The target was the NatK-like C-terminal domain of a sensor histidine kinase from Oscillospiraceae.

Target sequence: MSGNNIIDAVINCKAAEAETLSIPFQYSVELPHPIEIDQVDICAILSNQIDNAFEASQQLSDTTKRNVSVKIWVKNDSTLFFRVENYVDADPLISNPNLQTTKADSQELHGLGLQNIADTAKKYGGALRSSYQDHYFVSTAFVCLNPF

The site spanned a face of β-strands, neighbouring helix and loop residues, and the C-terminal tail. A 93-residue minibinder met it mainly through helices 1 and 2.

Starting binder: SRSFAEELLELAVDLAELLRREFHAKKLNPSRAEGEQVLDLIFDIFDEAFASGSGNAAESFDDAAESVFSEELSPDDERVLKLFRKLFRKVSQ

Here is the predicted structure of the unmutated complex.
């Protein structure tokens, strides 16, 4: 129980999808209070991040390595984070370093979901950032709950 | 333990919250566009620090901030951006 109906709905839908795809899927949601972000925008951020992780997992040659995790939390009562991690065979930032920062109108970033995530997060003073560590691709989106 | 990227991201978020509090305390009322420019600058610092990565996150973030702030201010810079640069240099000492 996370206290946000759209986050719960997305997580439940993606967990069912992950089971169908045979993708191990873990999640943690820690929301200390109701979130005043447009529900459609929450869905657009979170669904696209998870879909990207599922797509990447389906590209793995060793399907026993599939692993996706989601963490959603609030820092300083002011910033909502969506972090999605997935196992990858190799560092995707080597072949596409623009994935580290989704801030330019790169043709490589106009694929499904990435620009939509970044634009939606920027609507709330946030961003999308990516990193790689130890065979895990980490996608972090965040939005500001308290405007300046 | 947190990764280098996670530490940098937390520093950027902490800076944004510090600046938000300072703007409030000084009764500055930045427009939405001005607030977005401040956040863009903070995340330019993050991007520079991450690309340059050379040790601990706090040092990398401070070095990146000095690099970003070394750019000459134009006459058209927003008042909020000028205050941001001044406050950041004060608190980073």
């Amino acid at each position: 129980m996370s206290g946000n109906n759209i986050i719960d709905a997305v997580i439940n839908c993606k967990a069912a999808e992950a089971e169908t795809l045979s993708i191990p899927f873990q999640y943690s949601v820690e929301l200390p209070h109701p979130i005043e972000i447009d529900q459609v925008d929450i869905c657009a951020i979170l669904s696209n991040q998870i879909d990207n992780a599922f797509e990447a997992s389906q590209q793995l040659s060793d399907t026993t390595k599939r692993n996706v995790s989601v963490k959603i939390w609030v820092k300083n009562d002011s910033t909502l984070f969506f972090r999605v991690e997935n196992y990858v065979d190799a560092d995707p930032l080597i072949s596409n370093p623009n994935l580290q920062t989704t801030k330019a109108d790169s043709q490589e970033l106009h694929g499904l979901g990435l620009q939509n995530i970044a634009d939606t997060a920027k609507k709330y003073g946030g961003a999308l950032r990516s990193s790689y560590q130890d065979h895990y691709f980490v996608s972090t989106a965040f939005v500001c709950l308290n405007p300046f | 333990s947190r990764s280098f990227a996670e530490e940098l991201l937390e520093l950027a978020v902490d800076l944004a919250e510090l600046l938000r509090r300072e703007f409030h305390a000084k009764k500055l009322n930045p427009s939405r566009a001005e607030g977005e420019q401040v956040l863009d600058l903070i995340f330019d610092i993050f991007d520079e620090a991450f690309a340059s990565g050379s040790g601990n996150a706090a040092e990398s973030f401070d070095d990146a901030a000095e690099s970003v702030f070394s750019e000459e201010l134009s006459p058209d810079d927003e008042r909020v951006l000028k205050l941001f640069r001044k406050l950041f240099r004060k608190v980073s000492q």

All structures and outcomes here came from a prediction model rather than measurement, and real binding may differ. Each step mutated the baseline, the best design up to that point.

## Step 1: R20I

Binder R20, in helix 1, hydrogen-bonded to the backbone of target N146 and lay against N146 and F148. With R20I, the design ranked better and became the baseline. Isoleucine packed on target C144, P147 and F148, while binder E17 gained a salt bridge to target K75. A compact hydrophobic side chain probably suited the nonpolar tail better than arginine.

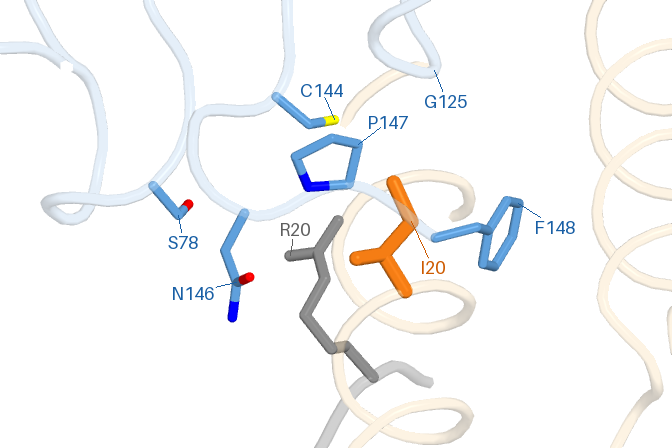
R20I near target C144, P147 and F148, with the old side chain gray, the new one orange and target residues blue. Throughout, dashed lines are the polar contacts of just the one model drawn; only those that persist from model to model count as bonds in the text.

## Step 2: F43Y

In helix 2, binder F43 rested on target A127, R129 and F142. F43Y scored far above the baseline and was kept. The ring still covered A127 and F142, and its added hydroxyl reached the backbone of target G125. That hydrogen bond likely anchored a ring that already fitted.

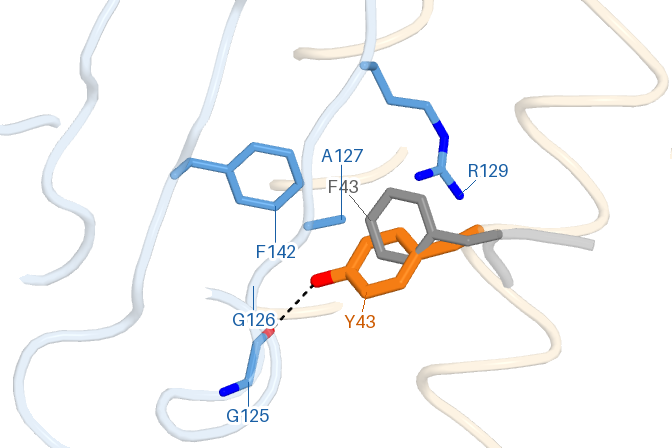
F43Y among target G125, A127, R129 and F142.

## Step 3: E10D and H24N

Both mutations shortened helix 1 side chains. Binder E10 leaned on target K75, while H24 hydrogen-bonded to the backbone of target N146 and P147 and packed on N146 and F148. Predicted binding was reduced, and the pair was dropped. D10 only grazed K75, and N24 retained just the N146 bond. Lost reach at either position could have been responsible.

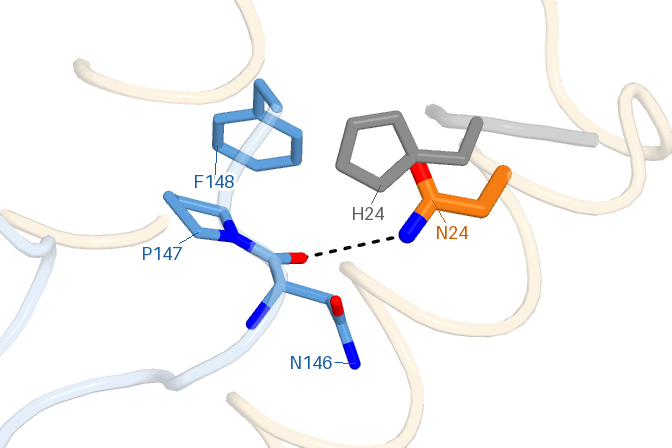
H24N beside target N146, P147 and F148.

## Step 4: H24L and D47Y

H24L removed the binder's hydrogen-bonding ring from the target's tail. D47Y replaced a helix 2 aspartate that touched target T101 and formed a salt bridge with R129. The variant ranked far worse and was discarded. The model could not place it reliably. Losing polar pairings on both helices was a plausible cause, though their shares were unknown.

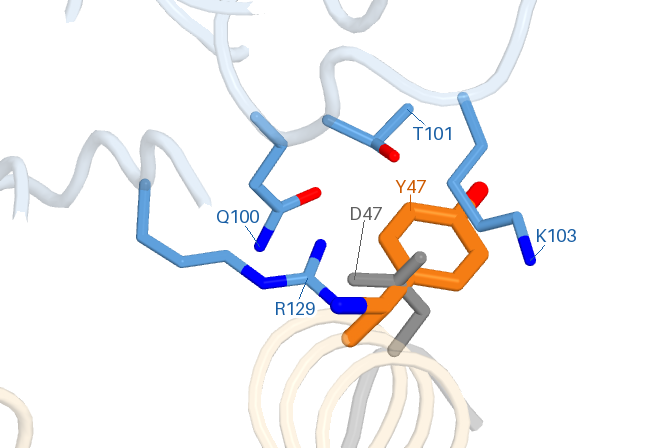
D47Y near target T101, K103 and R129.

## Step 5: R32K, E36A and F50L

Along helix 2, binder R32 and E36 both touched target F148, and F50 lay against target Q100. By the model, the triple mutant was more likely to bind, so it became the baseline. K32 and L50 kept the same partners, while A36 hardly reached F148. The contacts did not explain the gain, and no mutation could be credited individually.

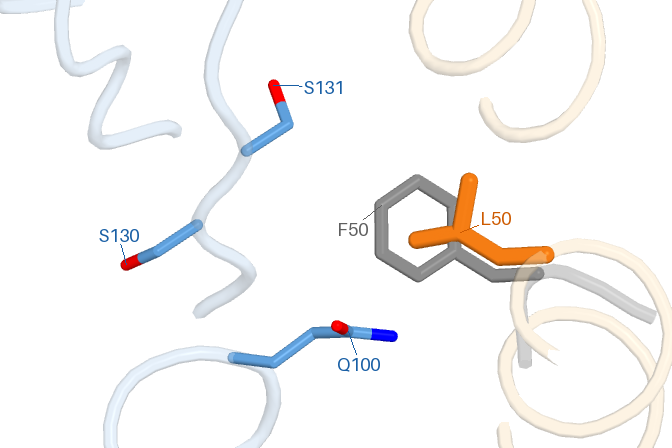
F50L near target Q100, S130 and S131.

## Step 6: F4L, E10D and H24N

Binder F4, in helix 1, had no consistent target contact. E10 now only brushed target K75, and H24 still held the backbone of target N146 and P147. The combination scored far below the baseline and was rejected. L4 stayed off the target and D10 packed on K75, but N24 lost the backbone bonds and binder E17 lost its K75 salt bridge. These polar losses may have contributed.

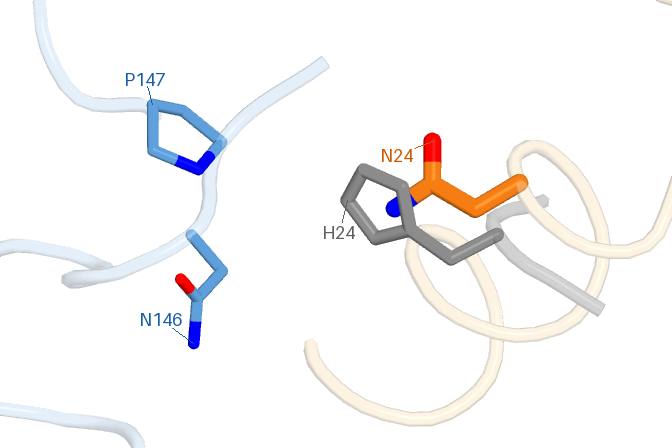
H24N next to target N146 and P147.

## Step 7: H24N

Here H24N was made alone, replacing the binder histidine bonded to target N146 and P147. Predicted binding was sharply reduced, and histidine stayed. N24 made no lasting contact, and binder I20 came away from target C144. Asparagine seemed too short to hold the tail as histidine did, which may also account for much of steps 3 and 6.

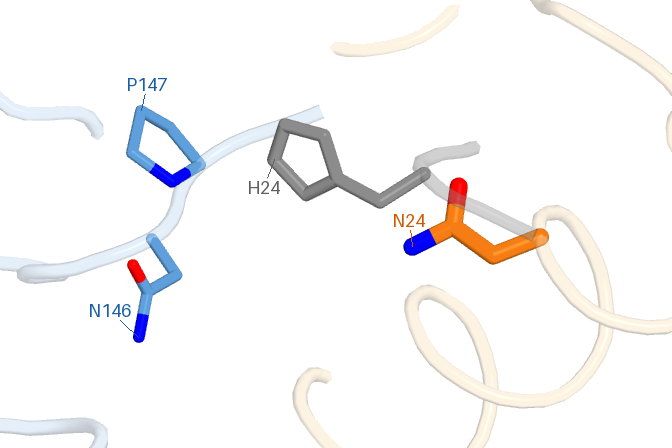
The single mutation H24N by target N146 and P147.

## Step 8: F23V and F46Y

Binder F23, in helix 1, packed on target F148, and F46, in helix 2, on target R129. The double mutant ranked better and was carried forward. V23 and Y46 touched the same partners as before. A smaller residue may have fitted more easily beside F148, or tyrosine may have suited the polar surroundings of R129, but the contacts gave no clear answer.

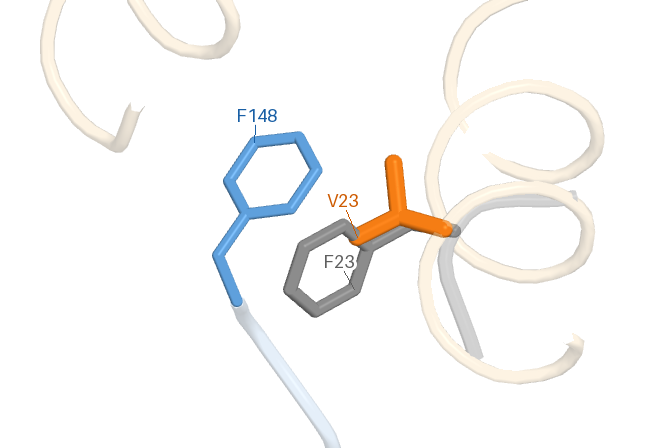
F23V against target F148.

## Step 9: L19V

Binder L19, in helix 1, was another neighbour of target F148. Shortening it to valine scored below the baseline, so leucine was retained. V19 scarcely met the ring, and binder V13 lost contact with target K75. Valine probably lacked the reach, and it is also less favourable in a helix.

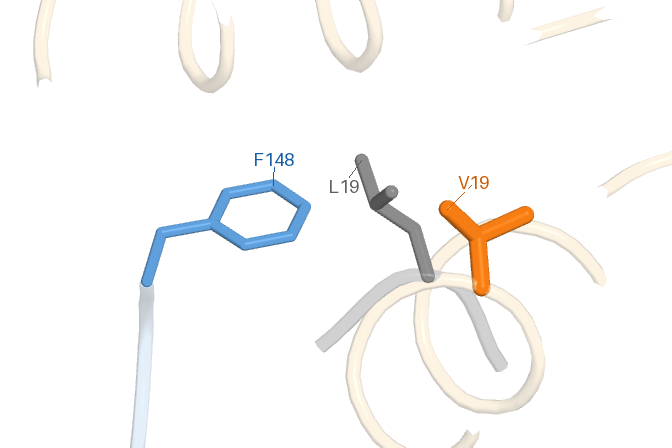
L19V beside target F148.

## Step 10: D14W

Binder D14, in helix 1, formed a salt bridge with target K75. D14W was less likely to bind, by the model, and was set aside. Tryptophan found no stable partner. Binder E10 picked up a bridge to K75 while E17 lost its own, suggesting that the rearranged acids did not make up for the missing charge.

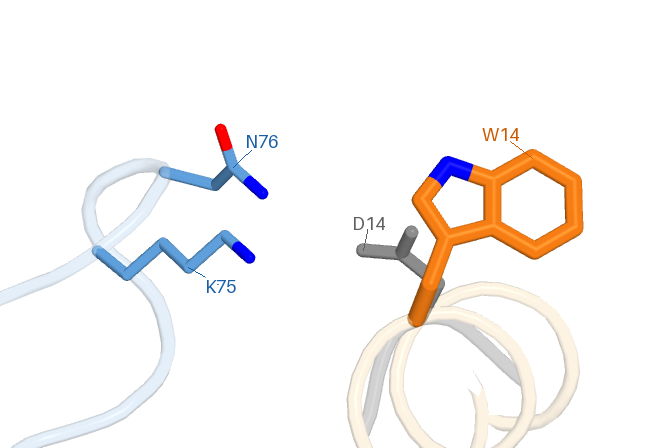
D14W near target K75 and N76.

## Step 11: E17R

Binder E17, in helix 1, bridged to target K75, hydrogen-bonded to N76 and T79, and lay against S78. Reversing its charge ranked far worse, and the baseline stood. R17 contacted only S78. The likely cost was a dismantled polar network, together with a positive charge brought near the target's lysine.

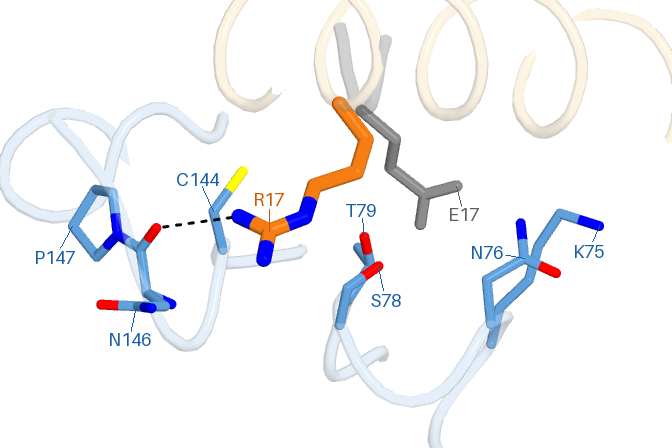
E17R among target K75, N76, S78 and T79.

## Step 12: S3F, L39K and Y43L

Binder S3, in the N-terminal loop, hydrogen-bonded to target Q133. In helix 2, L39 packed on target G125 and F148, and Y43 bonded to the G125 backbone while covering G126, A127 and F142. Predicted binding was greatly reduced, and none of the mutations was kept. F3 left the target, K39 touched only F148, and L43 lay on R129 and F142 without a hydrogen bond. Given step 2, the lost tyrosine was a reasonable suspect, though it was not isolated.

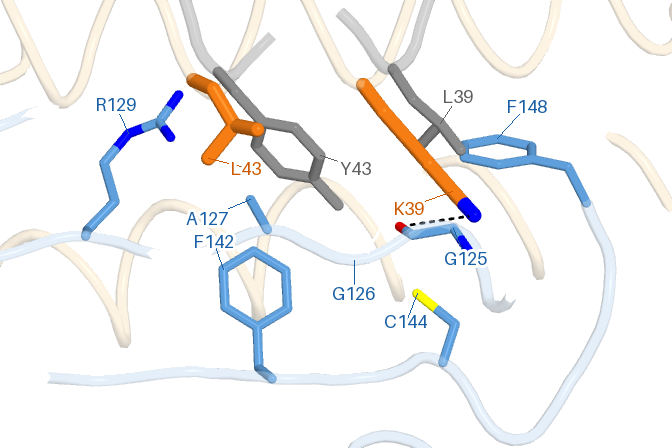
Y43L and L39K near target G125, A127, F142 and F148.

## Step 13: E6R and E17L

Binder E6, in helix 1, paired with target R83 but also sat near the like charge of E85. E17 held target K75, N76 and T79. Replacing both scored far below the baseline, which remained in place. No dependable binding arrangement emerged. R6 may have clashed in charge with R83, and leucine could not supply the polar bonds of E17.

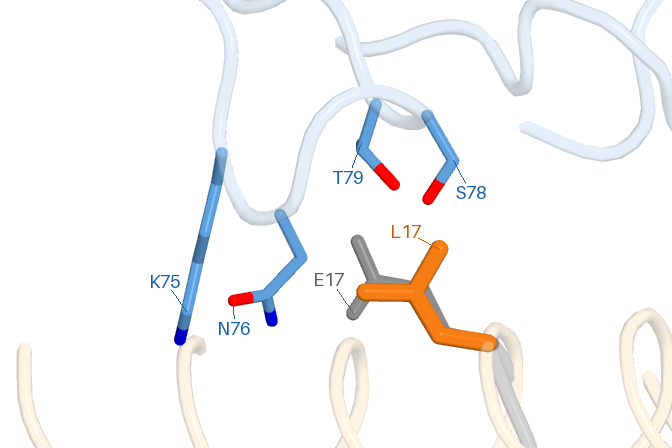
E17L by target K75, N76, S78 and T79.

## Step 14: D14E, E17H and L19Y

Binder D14 and E17 both formed salt bridges with target K75, and L19 touched target F148. The model rated this variant much less likely to bind, and it was dropped. E14 kept its bridge and added a hydrogen bond to target N76, and Y19 still met F148. H17 contacted target N76 and S78 but lost K75 and T79. As in step 11, the missing acid at 17 was a likely contributor.

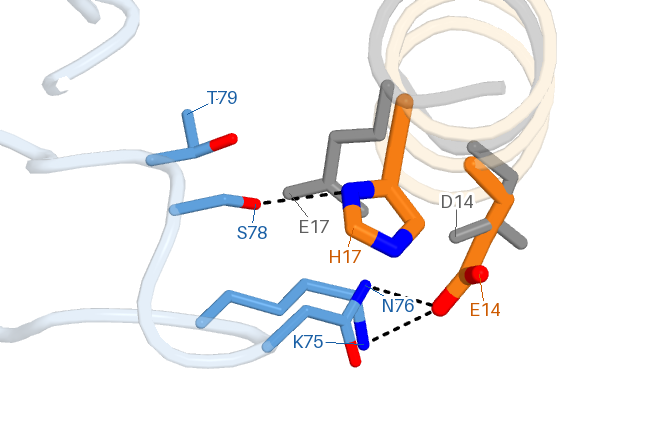
E17H and D14E around target K75, N76, S78 and T79.

## Step 15: E10M

Binder E10 lay against target K75 without a salt bridge. With methionine there, predicted binding was essentially unchanged, and glutamate stayed. M10 touched both K75 and target F81. The extra packing may have been offset by removing an acid near the lysine.

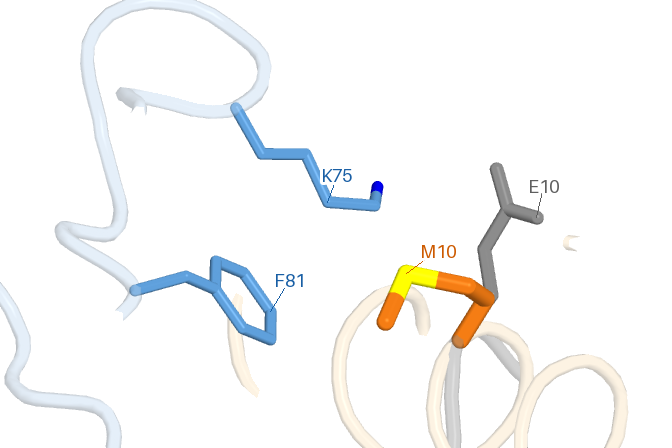
E10M near target K75 and F81.

## Step 16: E17Q and Y43G

E17Q neutralised the binder acid paired with target K75. Y43G removed the side chain that covered target A127 and F142 and bonded to G125. The design ranked far worse and was not kept. Its position on the target was uncertain, possibly because both helices had lost an anchor, and glycine may also have weakened helix 2.

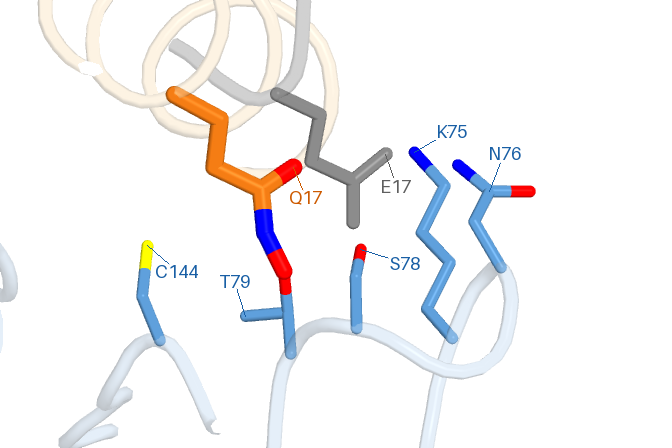
E17Q near target K75, N76, S78 and T79.

## The final design

The best design came from step 8 and carried R20I, F23V, R32K, E36A, F43Y, F46Y and F50L. It ranked far better than the start, with a confidently predicted interface.

Final binder: SRSFAEELLELAVDLAELLIREVHAKKLNPSKAEGAQVLDLIYDIYDEALASGSGNAAESFDDAAESVFSEELSPDDERVLKLFRKLFRKVSQ

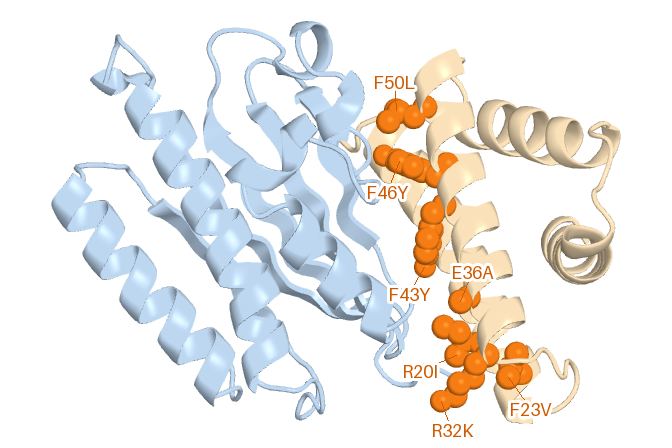
The final complex, with the target pale blue, the binder pale orange and the mutated side chains as orange spheres.

## What the target wants

The predictions favoured a hydrophobic centre with well-placed polar anchors. Binder Y43 offered a ring for target A127 and F142 and a hydroxyl for the G125 backbone. At the target's tail, they favoured nonpolar I20 and L19 against F148, with H24 reaching the N146 backbone. Binder L9, V13, V23 and L39 completed the packing, though none was tested alone.

Around target K75, the model preferred acids at binder positions 14 and 17, while position 10 tolerated methionine. Binder E6, D40 and D47 paired with target R83, K122 and R129, but their individual worth was not established.

The predictions argued against shortening binder residues 19 or 24, putting tryptophan at 14, or reversing the charge at 17. Every variant that gave up E17 or Y43 ranked far worse, although most carried other mutations too.